Scientist: The target is an archaeal ArsR family transcriptional regulator.

Target sequence: MSIEIDDDIIRKISELFLHSDAIKLLIALYGKEMALVSVAEEIAGKYAISILVKLKLARLYKVNRTIVIALTDKGRNISRAVWEIYSMWKGVKHATQAT

Starting nanobody, numbered sequentially: QVQLQESGGGLVQAGGSLTLSCAVSGLTSTILGMGWFRQAPGKEREFVAAIGRIVDVTYYTDSVKGRFTISRDNAKNTVFLQMNSLKPEDTAVYYCAAIEKLDPDRVTDESAYNYWGQGTQVTVSS

Computed backbone of the complex, before any changes:
Amino acid sequence: MSIEIDDDIIRKISELFLHSDAIKLLIALYGKEMALVSVAEEIAGKYAISILVKLKLARLYKVNRTIVIALTDKGRNISRAVWEIYSMWKGVKHATQAT
Amino acid sequence: QVQLQESGGGLVQAGGSLTLSCAVSGLTSTILGMGWFRQAPGKEREFVAAIGRIVDVTYYTDSVKGRFTISRDNAKNTVFLQMNSLKPEDTAVYYCAAIEKLDPDRVTDESAYNYWGQGTQVTVSS
């Protein structure tokens, strides 16, 4: 099976990974039903929130008197992938015997 | 409980520019996004542009990208649509709309918008 590579999708991936604050926010939101926008701002800043909404990875809505952020279905899947990448770099401990 | 009033429509020559304004009043704290839609004679109303109220995110339909700019002044509860390089096919009634939930999967869907203005006519002559 061959895979056709869509340049628009590659551009979106590149845009996401240019913003470490957006990556941090994705990881922070992974596995959560929702989070306060004020908390998301404290973690990663308002610009990261706007990146996730722009890329259709998150949505905003009011609950009572507060504004919350929640991942879209696409955002949940991408946050899982980003978390897995983060985990691979963090969790790889290689005991060097000798070279 | 939210009222929207468009202004700034009119007659303009092709290649010209026009700025639409939308004043928002009432219970504005419920609004997380604003949009512009347009309806040409005999056609269905179509999405033009949208902007988030608390975050700087914008959306445009392809036919207006690079020519139209949506912006906001939250202190004045006003949203603007700057229209440059106007073409005869931009002729339509332009409607301001407000949405309570900023969902990027629904931002182009007119049924997601909770409040609507009365519309302002834009006519672009050749």

Colleague: All structures and binding outcomes here are computed predictions, not measurements.

Scientist: What happens with V55Y and K101N? In the binder, CDR2's Val55 touches target Ile49, Ser50 and Leu60, while CDR3's Lys101 lies against target Tyr61, near Arg59.

Colleague: The variant is far more likely to bind, by the model, and becomes the baseline. Tyr55 reaches target Val37, Lys46, Ile49 and Leu60 and hydrogen-bonds to Glu41. Asn101 keeps the Tyr61 contact and bonds to the target's Lys62 backbone. Fuller packing and relief of repulsion from Arg59 may both contribute.

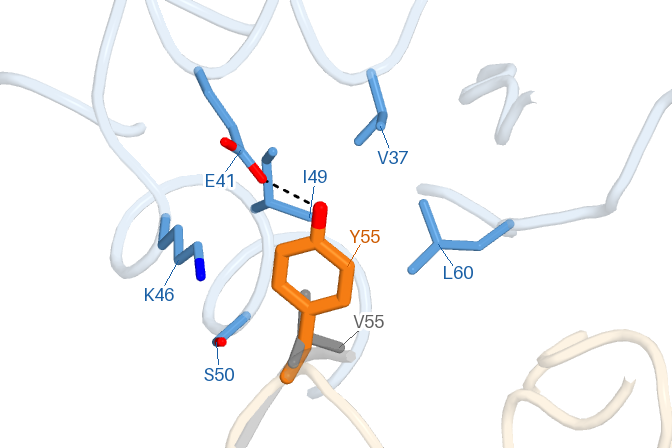
V55Y beside target Val37, Glu41, Lys46, Ile49 and Leu60, with the old side chain gray, the new one orange and target residues blue. Each close-up shows one of several predicted models, with close polar atoms joined by dashes; the description keeps to bonds found in a majority of the models.

Scientist: And D56Y with L102S? Asp56's backbone bonds to target Ser50. Leu102 touches target Val53 and Leu60 and pairs with the Leu60 backbone.

Colleague: These are expected to reduce affinity sharply, and no reliable binding arrangement emerges. Serine may leave that hydrophobic patch uncovered, though Tyr56 could share the blame.

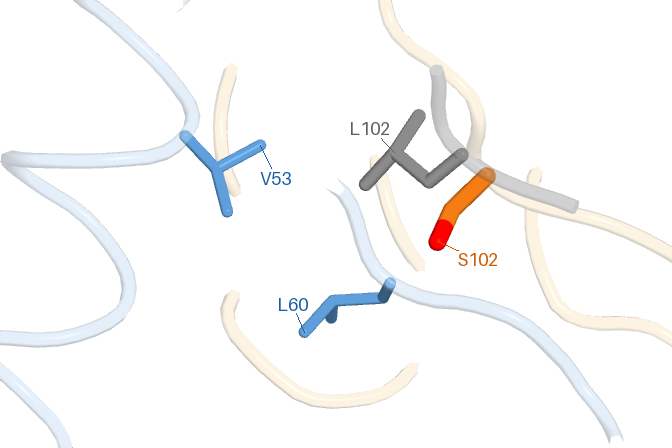
L102S with target Val53 and Leu60.

Scientist: What about Y59F alone? The binder's Tyr59 hydrogen-bonds to the backbone of target Val53.

Colleague: It is expected to enhance affinity, so it joins the baseline. Phe59 only grazes Val53. The hydroxyl seems dispensable, but the contacts don't explain the gain.

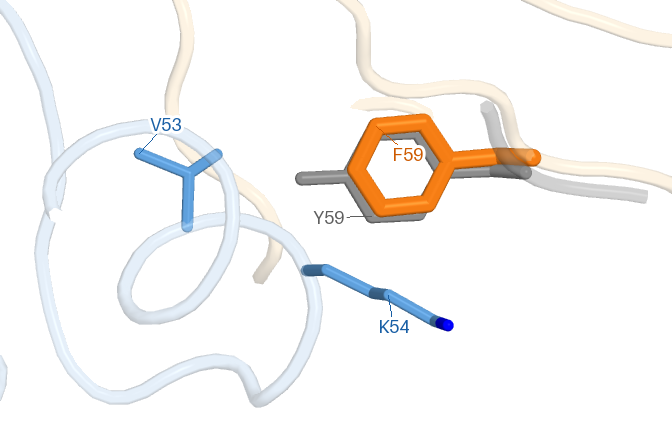
Y59F near target Val53 and Lys54.

Scientist: In CDR3, Asp103 rests against target Arg59 and forms a salt bridge with it. How does D103G fare?

Colleague: By the model, it is much less likely to bind, and its placement becomes uncertain. This lone substitution shows that the position matters, probably because glycine both removes the charge pairing and loosens the loop.

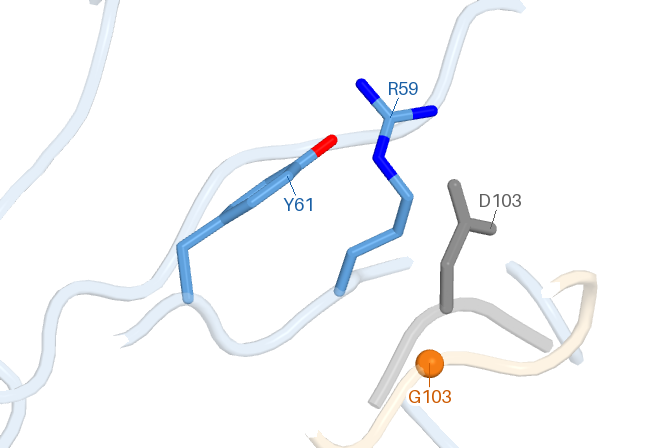
D103G with target Arg59 and Tyr61.

Scientist: Suppose D103E comes with L102A, changing the binder's contacts with target Arg59, Val53 and Leu60?

Colleague: The pair is expected to reduce affinity greatly, with no dependable docking. Keeping the negative charge is not enough here. Glutamate may be too long, or alanine too small to cover the hydrophobic patch.

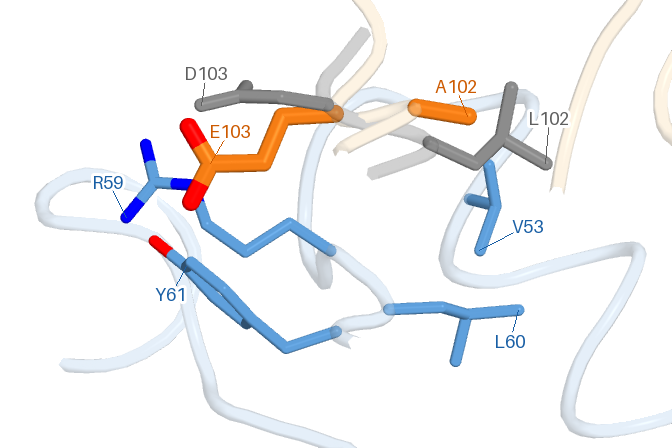
D103E and L102A laid onto the earlier design's pose, by target Val53, Arg59, Leu60 and Tyr61.

Scientist: Take L32V and N101I. CDR1's Leu32 contacts target Leu60, Tyr61, Lys62 and Ile67, and Asn101 touches Tyr61 and bonds to the Lys62 backbone.

Colleague: Binding becomes far less likely, by the model, which finds no convincing complex. Both new side chains branch close to the backbone and might fit poorly against this target strand.

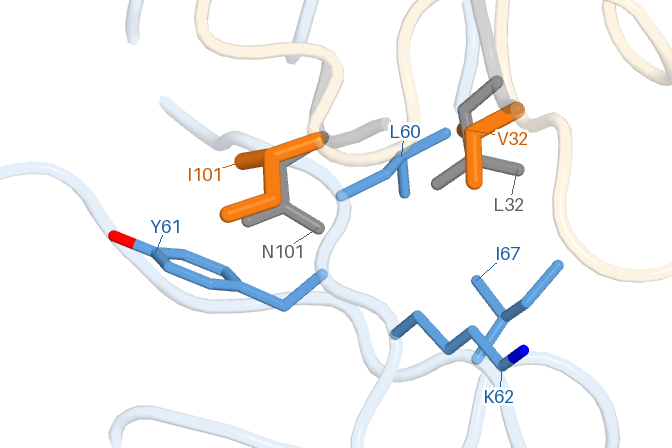
L32V and N101I with target Leu60, Tyr61, Lys62 and Ile67.

Scientist: How about S29D and P104D? Ser29's backbone bonds to target Lys62, and Pro104 nestles among target Val53, Lys56, Ala58 and Arg59.

Colleague: Together they are expected to reduce affinity substantially, and the nanobody has no clear position. Acids might seem suited to these basic neighbors, but proline's shape and rigidity may matter more. Asp29's share is unknown.

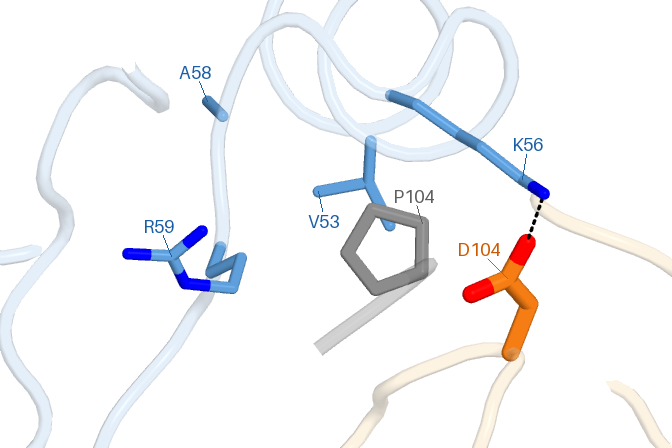
P104D among target Val53, Lys56, Ala58 and Arg59.

Scientist: And P104L at that same spot, with L102E replacing the leucine on target Val53 and Leu60?

Colleague: This variant is much less likely to bind, by the model, and yields no trustworthy structure. Putting a charge on hydrophobic residues is probably costly, and leucine cannot restrain a loop as proline does.

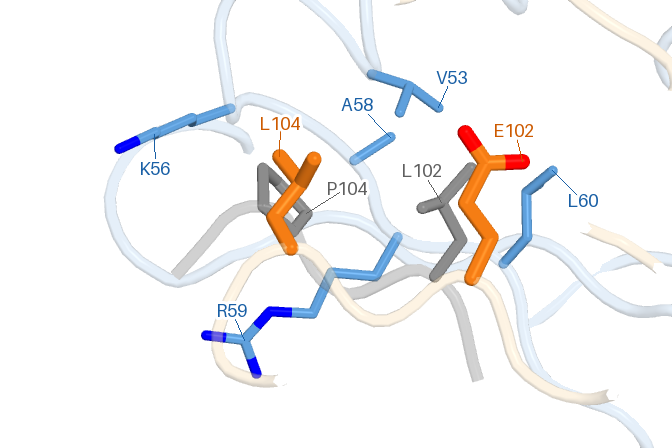
P104L and L102E with target Val53, Lys56, Ala58, Arg59 and Leu60.

Scientist: What do I54F and N101M do? CDR2's Ile54 just brushes target Ile67, while Asn101 has its contacts with target Tyr61 and Lys62.

Colleague: They are expected to enhance affinity, and both enter the baseline. Phe54's backbone bonds to target Lys46. Met101 gives up the hydrogen bond but stays against Tyr61, where a flexible, nonpolar chain plausibly fits. CDR1 also shifts: Thr30 meets target Lys62 and Ile67, Ser29 loses its bond, and Leu32 leaves Tyr61 and Lys62. Neither substitution can be credited alone.

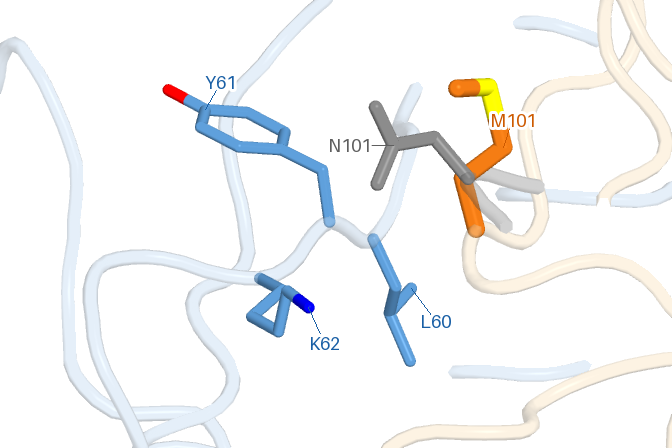
N101M beside target Leu60, Tyr61 and Lys62.

Scientist: Consider S29Y with V57H. Ser29 now skims target Ile67, and CDR2's Val57 sits against target Val53 and Lys54.

Colleague: The model makes this far less likely to bind and cannot place it reliably. Both substitutions add bulk, and histidine may crowd the target helix where valine fits.

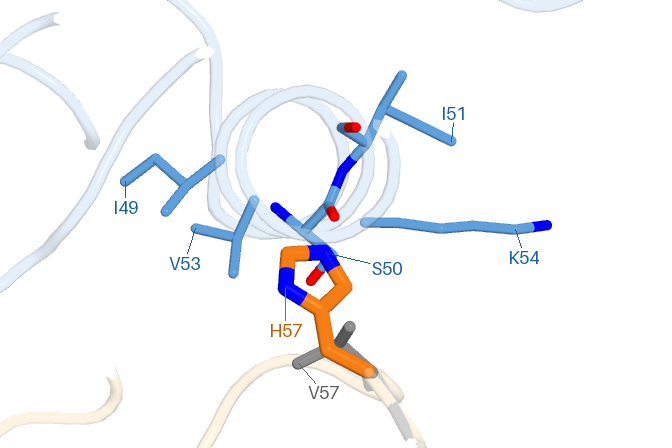
V57H laid onto the earlier design's pose, near target Ser50, Val53 and Lys54.

Scientist: What if Y55V is paired with E100T? Tyr55 bonds to target Glu41 and touches Lys46, Ile49 and Leu60. Glu100 forms a salt bridge with target Lys62.

Colleague: That is expected to reduce affinity markedly. Val55 touches target Ile49, Ser50 and Leu60 but misses Glu41, and Thr100 makes no lasting contact. CDR1 regains its earlier contacts at Thr30's expense, and Asp56 loses its bond to target Ser50. Losing the two polar side-chain anchors probably hurts, although their effects aren't separated.

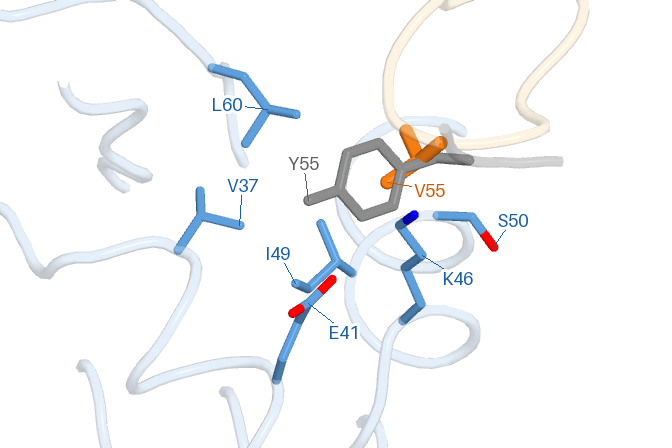
Y55V with target Val37, Glu41, Lys46, Ile49, Ser50 and Leu60.

Scientist: And F54Y with P104H? Phe54 has its backbone bond to target Lys46, and Pro104 now contacts target Lys56 and Arg59.

Colleague: By the model, binding is much less likely. Tyr54 hardly reaches Lys46, and His104 keeps only Lys56. Losing the backbone bond, the Arg59 contact or proline's stiffness could each contribute.

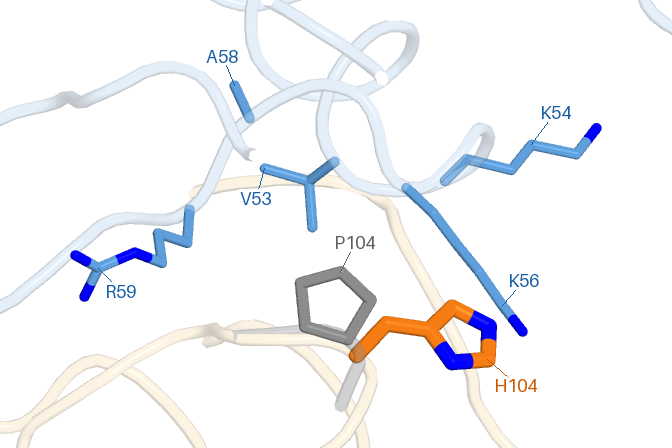
P104H near target Lys56, Ala58 and Arg59.

Scientist: What comes of L32F and L102F? Leu32 lies on target Leu60 and Ile67, while Leu102 touches target Val53 and pairs with the Leu60 backbone.

Colleague: They are expected to reduce affinity steeply, and no credible complex forms in the prediction. Both positions stay hydrophobic, which suggests that shape matters too.

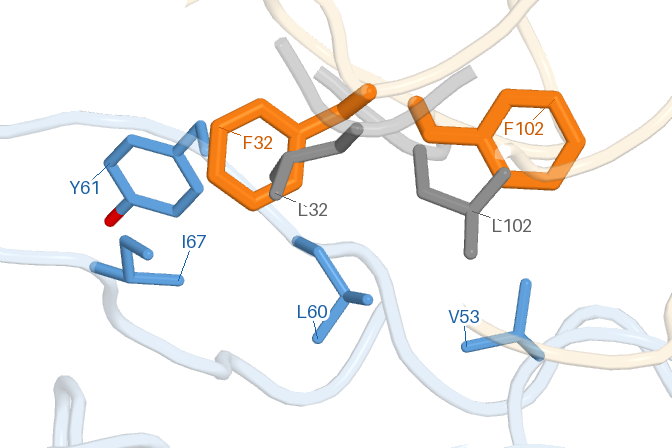
L102F and L32F with target Val53, Leu60, Tyr61 and Ile67.

Scientist: And L102F with D56L instead, replacing the aspartate whose backbone bonds to target Ser50?

Colleague: This too is far less likely to bind, by the model. Phe102 preserves leucine's contacts, but Leu56 scarcely meets Ser50, and CDR1 reverts to its earlier contacts. That may implicate position 56, without clearing Phe102.

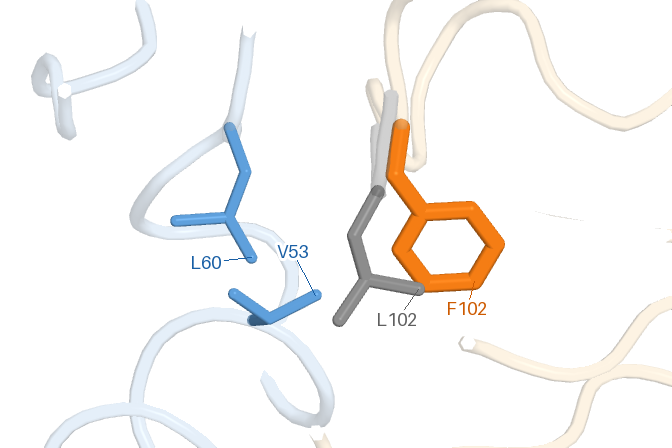
L102F against target Val53 and Leu60.

Scientist: How do S29N and F59K fare? The binder's Ser29 and Phe59 only graze target Ile67 and Val53, respectively.

Colleague: They are expected to reduce affinity, clearly but not drastically. Asn29 remains marginal, while Lys59 lands near target Lys56, so repulsion is a plausible cause. Pro104 trades target Arg59 for Val53, and the binder's Val57 and Glu100 gain contacts with target Ser50 and the Lys62 backbone, apparently without compensating.

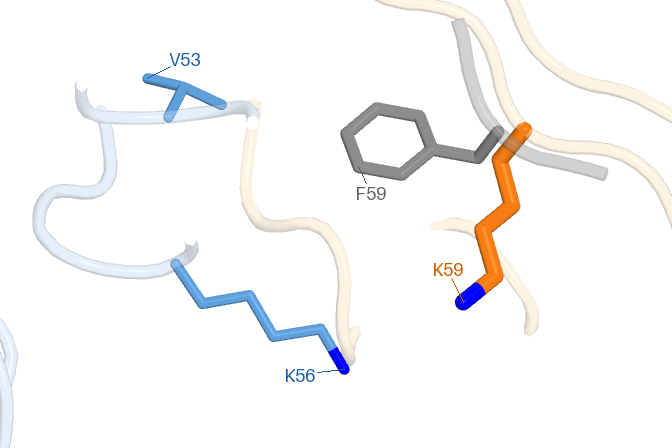
F59K near target Val53 and Lys56.

Scientist: What about L32I and D56G, at the leucine on target Leu60 and Ile67 and the aspartate bonded to target Ser50?

Colleague: The variant is much less likely to bind, by the model, with no settled placement. Isoleucine's different branching may spoil the fit, or glycine may loosen CDR2.

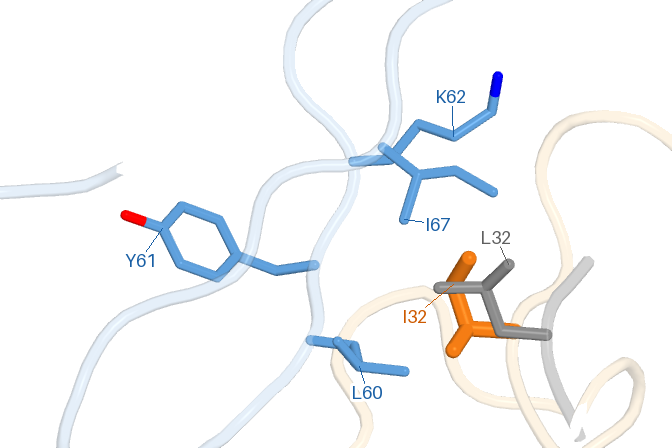
L32I with target Leu60, Tyr61, Lys62 and Ile67.

Scientist: Which design comes out best?

Colleague: The baseline carrying I54F, V55Y, Y59F and K101M. By the model, it is far more likely to bind than the start, and its interface is confidently predicted.

Final sequence: QVQLQESGGGLVQAGGSLTLSCAVSGLTSTILGMGWFRQAPGKEREFVAAIGRFYDVTFYTDSVKGRFTISRDNAKNTVFLQMNSLKPEDTAVYYCAAIEMLDPDRVTDESAYNYWGQGTQVTVSS

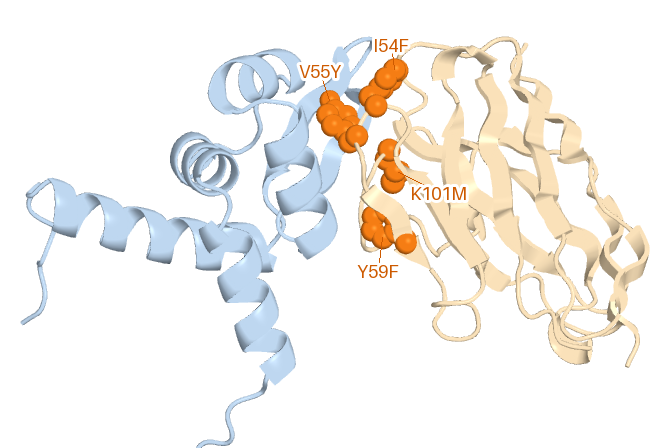
The final complex, target pale blue and binder pale orange, with side chains that differ from the start as orange spheres.

Scientist: So what does this target want from a binder?

Colleague: Along the target's helices, the predictions favor Tyr55 reaching Glu41 and covering Ile49, compact Val57 against Val53, and backbone bonds from Phe54 and Asp56 to Lys46 and Ser50. Along its strands, they favor leucines at binder positions 32 and 102 around Leu60, methionine at 101 against Tyr61, acidic Glu100 and Asp103 facing Lys62 and Arg59, and rigid Pro104 beside Lys56. At the edge, they prefer phenylalanine to tyrosine at binder position 59.

They disfavor positive charge near target Lys56 or Arg59, and replacing the binder's Leu32, Asp56, Leu102, Asp103 or Pro104. Among those five, only Asp103 is changed alone, so the other preferences are less certain.